# Shaping a nanobody against a HicB family protein

A glutamate projected from a helix of the target, a bacterial HicB family protein, offering a charged group beside a largely nonpolar patch.

Target sequence: MLVKAEAYYDGKFWCARGIGADFFTQGRTLDELLRNAKEAAGLHFAGSRPRGKALTLLLLSETEVPRGKTAAG

Starting nanobody: QLQLVESGGGLVQAGGSMRLSCAASGSISGYPMGWHRQAPGKQRELVAAIGSRSTYYDDSVKGRFTISRDNTKNTVYLQMNSLKVEDTAVYYCARMDPANDWEPYWGQGTQVTVSS

Numbering is sequential along each chain, not by an antibody scheme. All structures were computed, and every effect came from comparing predicted interfaces rather than from measurement.

That glutamate, target Glu39, accepted hydrogen bonds from the binder's CDR2 loop. Nearby, target Leu43 lay against binder Ala49, Tyr56 and Trp102, while CDR3 formed salt bridges with target Arg49 and Arg51. Each design was built on, and compared with, the best one so far, called the current lead.

## 1. S52D and S54F

The S52D and S54F changes seemed to hurt predicted binding badly. In CDR2, Ser52 had hydrogen-bonded to target Glu39, and Ser54 had rested against target Ala40. The variant could not be placed reliably. Repulsion between aspartate and glutamate, or crowding by phenylalanine, may have been responsible.

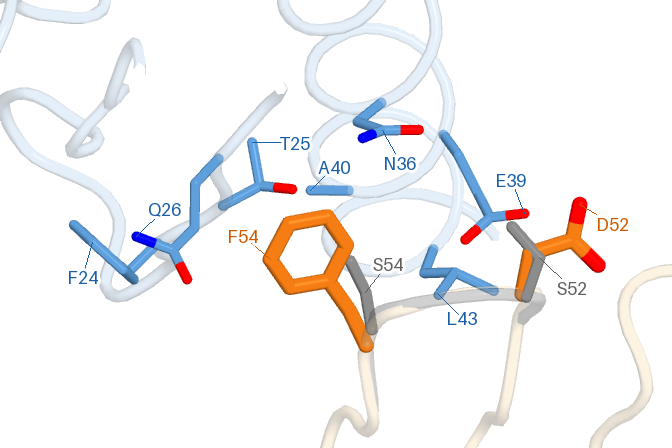
S54F and S52D laid onto the earlier pose, with old side chains gray, new ones orange and target residues, including Glu39 and Ala40, blue. These views use one predicted model apiece and draw its polar contacts as dashes; the text counts only contacts that most of the models share.

## 2. I50F, Y56A and E103Q

For the I50F, Y56A and E103Q variant, predicted affinity fell sharply, and its pose was uncertain. Binder Ile50 had only grazed target Leu43. The other changes removed a ring lying against target Leu43 and His44 and a charge paired with target Arg51, and either loss could have mattered.

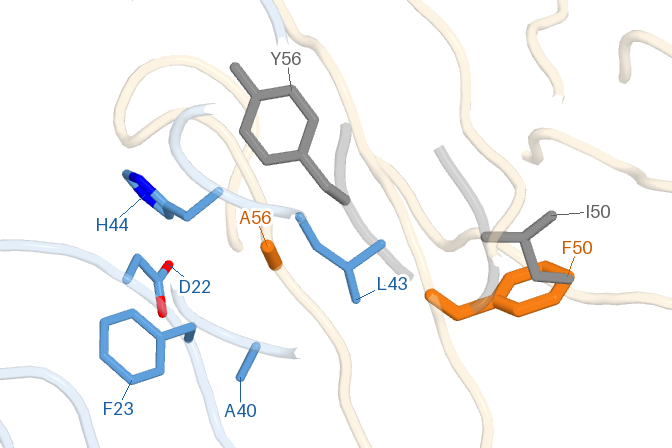
Y56A and I50F near target Leu43 and His44.

## 3. A49W, G51Y and T55V

With A49W, G51Y and T55V, modelled binding was much weaker than for the current lead. All three CDR2 positions had bordered target Leu43, with Ala49 in the firmest contact. No dependable pose emerged, perhaps because aromatic rings could not fit where alanine and glycine had been.

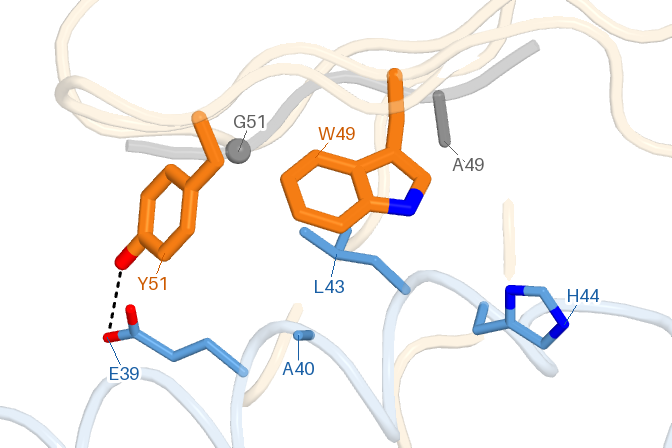
A49W and G51Y near target Glu39 and Leu43.

## 4. P32F, A99S and D101G

P32F, A99S and D101G together were predicted to be highly detrimental to binding. Binder Pro32, in CDR1, had skimmed target Leu43, and binder Ala99 had lacked a steady partner. Binder Asp101 had bonded to target Arg49 and Gly52. Losing its salt bridge to the arginine may have hurt, but the new pose was too uncertain to tell.

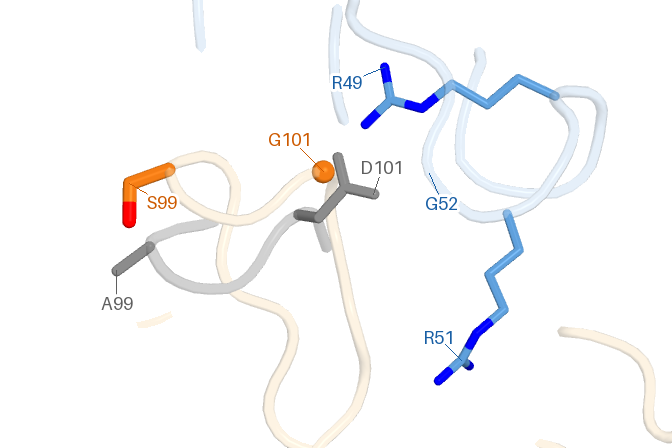
D101G and A99S near target Arg49, Arg51 and Gly52.

## 5. P32V, R53N and P104D

The P32V, R53N and P104D changes seemed to hurt computed binding. Of these binder positions, only Arg53 had made substantial contact, lying against target Asn36 and bonding through its backbone to target Glu39. Without a trustworthy pose, the cause remained open.

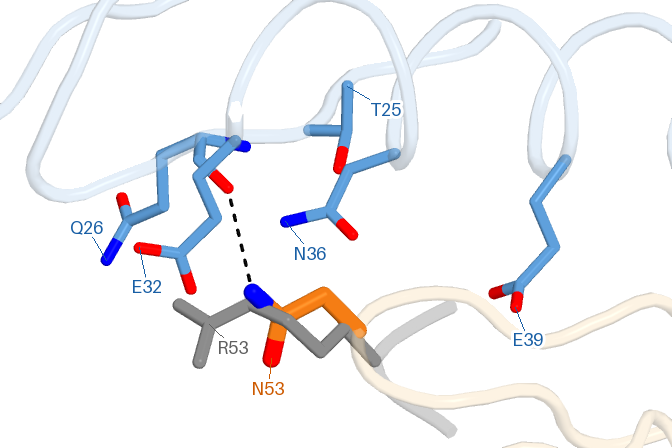
R53N near target Glu32, Asn36 and Glu39.

## 6. R53V

For the R53V variant, predicted affinity rose. Valine kept the contact with target Asn36 and the bond to target Glu39, which needed only the binder's backbone. Binder Ser54 also gained a hydrogen bond and closer contact with that glutamate, so the compact, branched valine may have helped the loop settle. This design became the current lead.

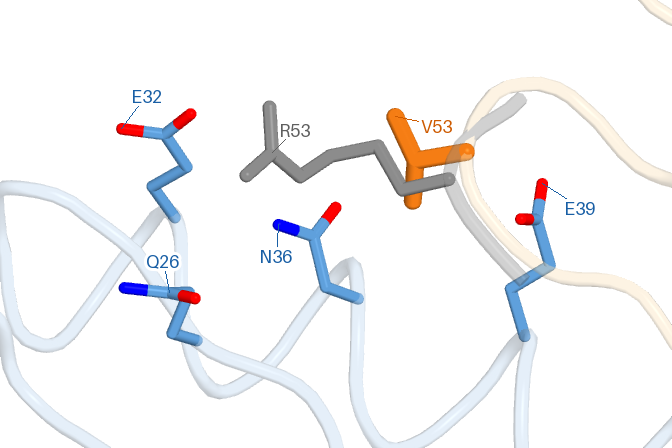
R53V near target Asn36 and Glu39.

## 7. G51N, M96V and P104W

With G51N, M96V and P104W, modelled binding was far weaker. The original residues had only brushed the target: Gly51 at target Glu39 and Leu43, Met96 at target Ala46, and Pro104 at target Arg51. The variant had no reliable pose, and such light contacts did not explain the loss.

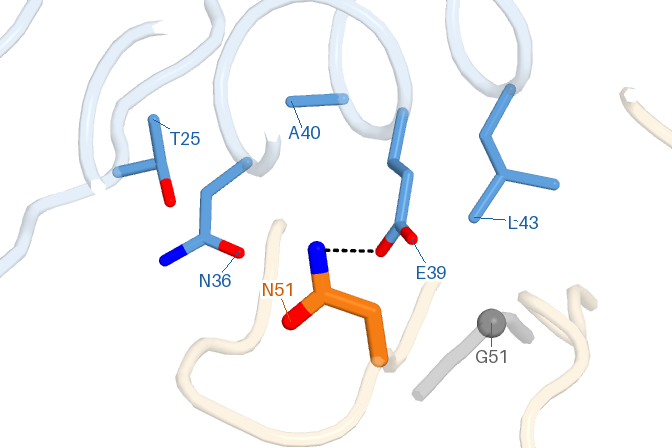
G51N near target Glu39 and Leu43.

## 8. S54N and W102Q

S54N with W102Q was predicted to be beneficial for binding. Like serine, binder Asn54 bonded to target Glu39 and touched target Ala40, but its longer amide side chain also reached target Thr25 and the backbone of target Asn36.

In CDR3, Trp102 had covered target Gly42, Leu43, Ala46 and Arg49, whereas glutamine found no lasting partner. Binder Pro32 settled against target Leu43. The richer hydrogen bonding plausibly outweighed the lost ring, and both changes were carried forward.

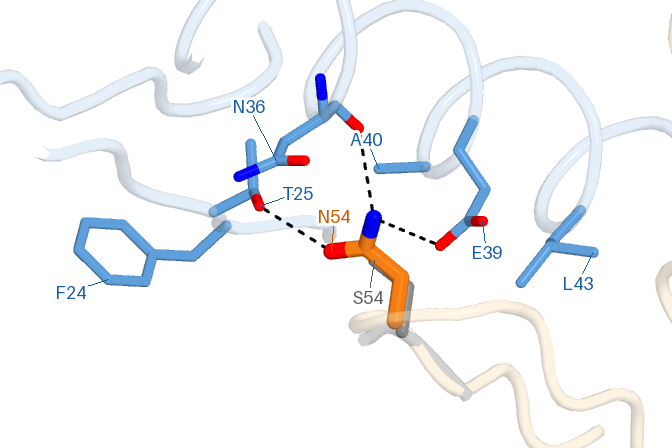
S54N near target Thr25, Asn36 and Glu39.

## 9. V53R, T55W and D101P

The V53R, T55W and D101P changes seemed to hurt predicted binding severely. Binder Arg53 added a salt bridge to target Glu32, and binder Trp55, like threonine, hardly reached target Leu43. Binder Pro101 met target Arg49 but lost the bond to target Gly52, while contact with target Arg51 passed to binder Gln102. Proline, rigid and unable to donate a hydrogen bond, may have suited CDR3 poorly.

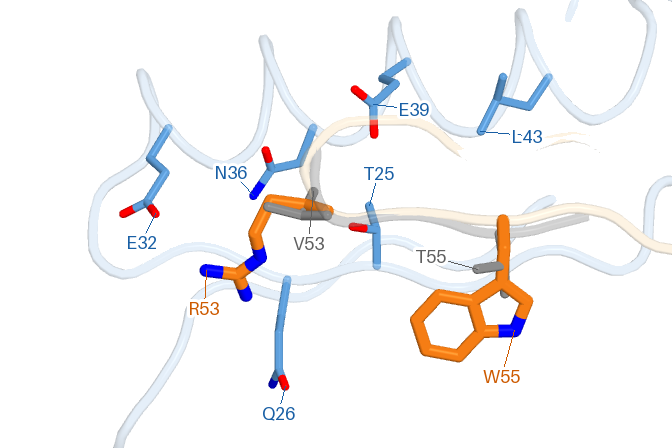
V53R and T55W near target Glu32, Asn36 and Leu43.

## 10. D101W

For the D101W variant, computed affinity stayed about level. This CDR3 position gave up target Arg51 and Gly52 to lie across target Gly42, Leu43, Ala46 and Arg49, while binder Pro32 lost its packing. New nonpolar contact apparently offset the losses, and the current lead was kept.

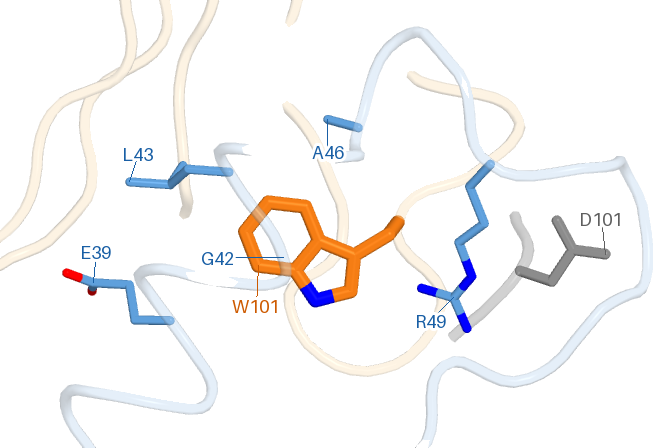
D101W near target Gly42, Leu43, Ala46 and Arg49, with the old binder laid onto the new pose.

## 11. N54S

With N54S, predicted binding was much weaker than for the current lead. Serine still engaged target Glu39 and Ala40 but lost the bonds to target Thr25 and Asn36. This reversal isolated binder Asn54, supporting it as the source of the gain in design 8.

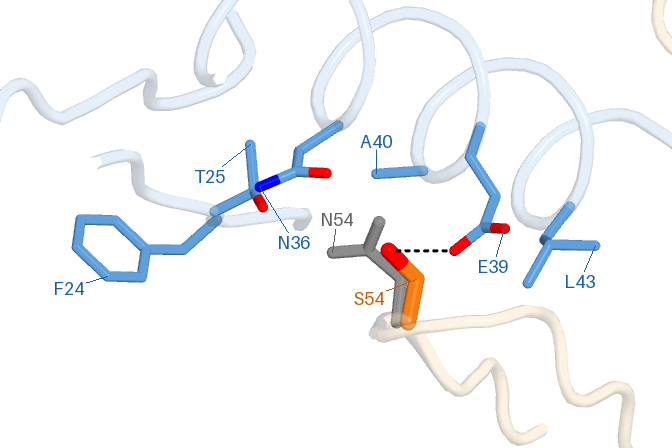
N54S near target Thr25, Asn36 and Glu39.

## 12. Y56T

Y56T was expected to be detrimental to binding. In CDR2, threonine still touched target Leu43 but no longer reached target His44, and the salt bridge from binder Lys62 to target Asp22 disappeared. The tyrosine ring probably supplied the reach needed to span this part of the helix.

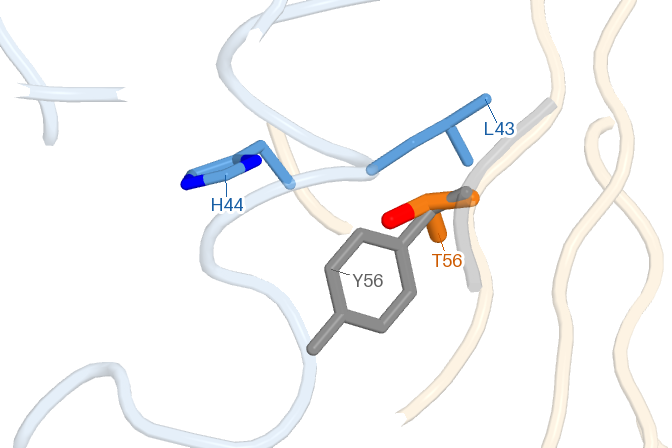
Y56T near target Leu43 and His44.

## 13. G51S, S52N and N54R

The G51S, S52N and N54R changes seemed to hurt modelled binding greatly, leaving no credible pose. All lay in the CDR2 stretch facing target Glu39. Disrupting the hydrogen bonds of binder Ser52 and Asn54 was a plausible cause, though the effects could not be separated.

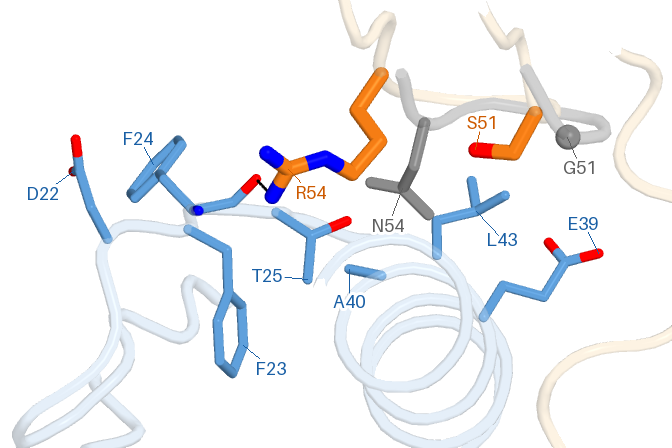
N54R and G51S near target Thr25, Glu39 and Leu43.

## 14. P32A, P98I and D101G

For the P32A, P98I and D101G variant, predicted affinity rose. Binder Pro98 had merely grazed target Arg49, whereas isoleucine bonded to it through the backbone and lay against target Glu39, Gly42 and Leu43. Binder Ala32 eased away from that leucine. Binder Gly101 lost contact with target Arg51 but held target Gly52 backbone to backbone.

Binder Ala99 also gained a backbone bond to target Arg49, and binder Pro104 met target Arg51. Nonpolar packing and a more flexible CDR3 may have worked together. All three changes were carried forward.

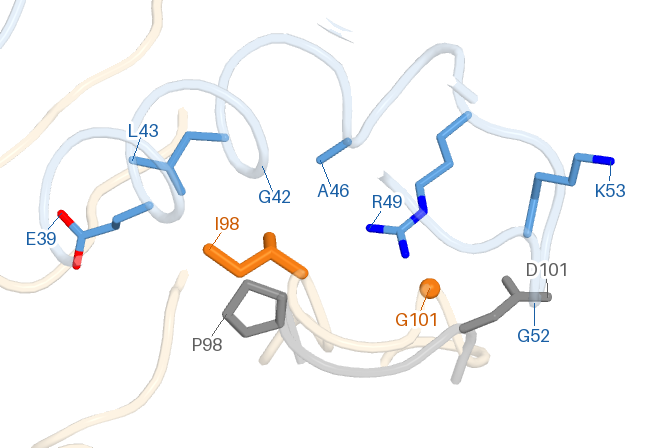
P98I and D101G near target Gly42, Leu43, Arg49 and Gly52.

## 15. A49M

With A49M, computed binding was far weaker. Methionine kept target Leu43 and reached target Ala46, but the binder's framework Leu46 lost target Ala46 and Gly47, and binder Ile98 lost target Glu39. The longer side chain appeared to wedge neighbouring contacts apart.

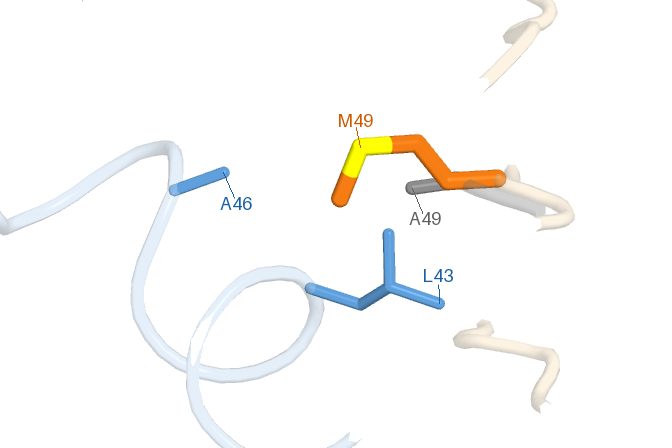
A49M near target Leu43 and Ala46.

## 16. G101N

G101N was predicted to be roughly neutral for binding. In CDR3, asparagine kept the bond to target Gly52 and added bonds to the backbone of target Arg49 and Pro50. Binder Asn100 also bonded to target Gly52, but binder Ala49 lost target Leu43. Exposed hydrogen bonds compete with water and may have added little. The change was not kept.

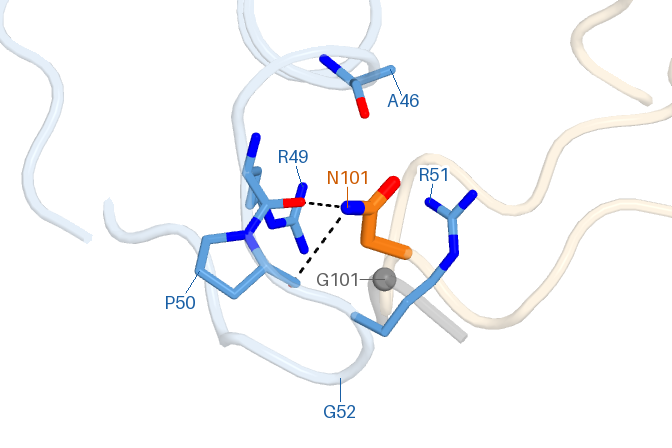
G101N near target Arg49, Pro50 and Gly52.

## 17. N54V

The N54V change seemed to hurt predicted binding badly. Valine kept the backbone bond to target Glu39 and rested against target Glu39, Ala40 and Leu43, but its side chain could form no hydrogen bonds. Nonpolar contact apparently could not replace asparagine's links to target Thr25, Asn36 and Glu39.

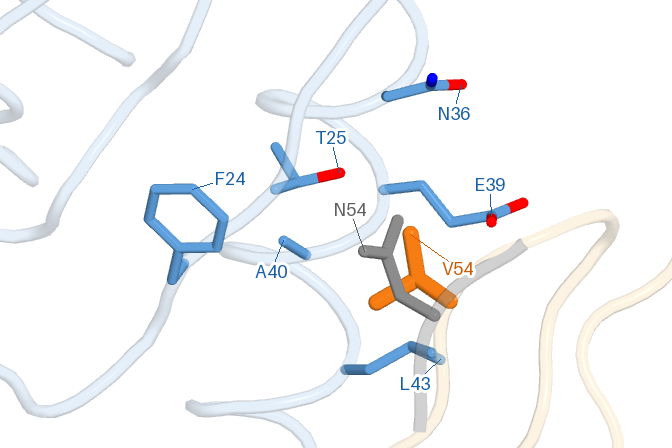
N54V near target Thr25, Glu39, Ala40 and Leu43.

## 18. A49Y, V53R and I98S

For the A49Y, V53R and I98S variant, modelled affinity fell steeply, and the pose shifted. Binder Tyr49 met target Ala40 and Leu43, while binder Leu46 slid to target His44. Binder Arg53 left target Asn36 and Glu39, pairing with target Glu32 but approaching the like charge of target Arg28. Binder Ser98 touched target Arg35 and Glu39, losing isoleucine's other contacts. Bulk at binder position 49 may again have contributed.

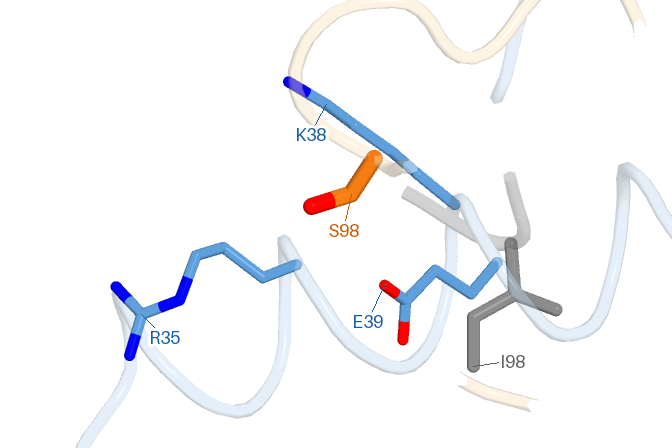
I98S near target Arg35, Lys38 and Glu39, with the old binder laid onto the new pose.

## What this target wanted from a binder

Design 14 was the overall best, carrying P32A, R53V, S54N, P98I, D101G and W102Q. Its interface was modelled with confidence, and its predicted binding was far better than at the start.

Final sequence: QLQLVESGGGLVQAGGSMRLSCAASGSISGYAMGWHRQAPGKQRELVAAIGSVNTYYDDSVKGRFTISRDNTKNTVYLQMNSLKVEDTAVYYCARMDIANGQEPYWGQGTQVTVSS

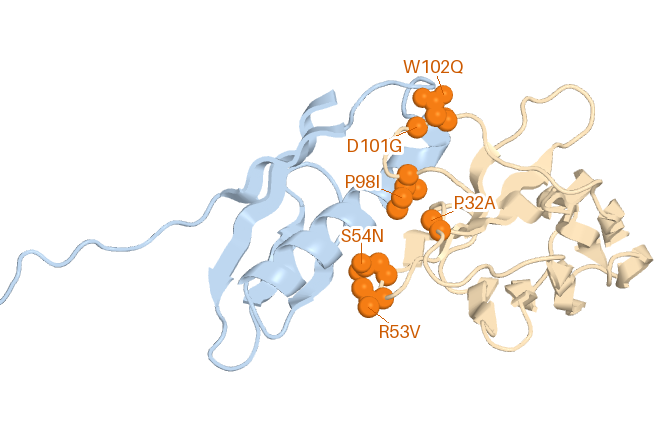
The final complex, with the target pale blue, the binder pale orange and side chains that differ from the start as orange spheres.

The predictions favored a CDR2 that surrounded target Glu39 with hydrogen bonds, from binder Ser52, Asn54 and the backbone of a compact Val53. Asparagine at position 54 was the clearest preference, since it also reached target Thr25 and Asn36, as neither serine nor valine did.

Around target Leu43, they favored nonpolar contact of suitable size: a small residue at binder position 49 and an aromatic ring at 56. In CDR3, hydrophobic Ile98 and backbone bonds to target Arg49 and Gly52 accompanied the best result, though isoleucine was never tested alone. Binder position 101 tolerated quite different side chains. Salt bridges from binder Lys62 and Glu103 to target Asp22 and Arg51, respectively, completed the interface.

The predictions argued against enlarging binder Ala49, trimming Tyr56 or removing the amide of Asn54, and they gave no reward for new contacts that merely displaced equally useful ones.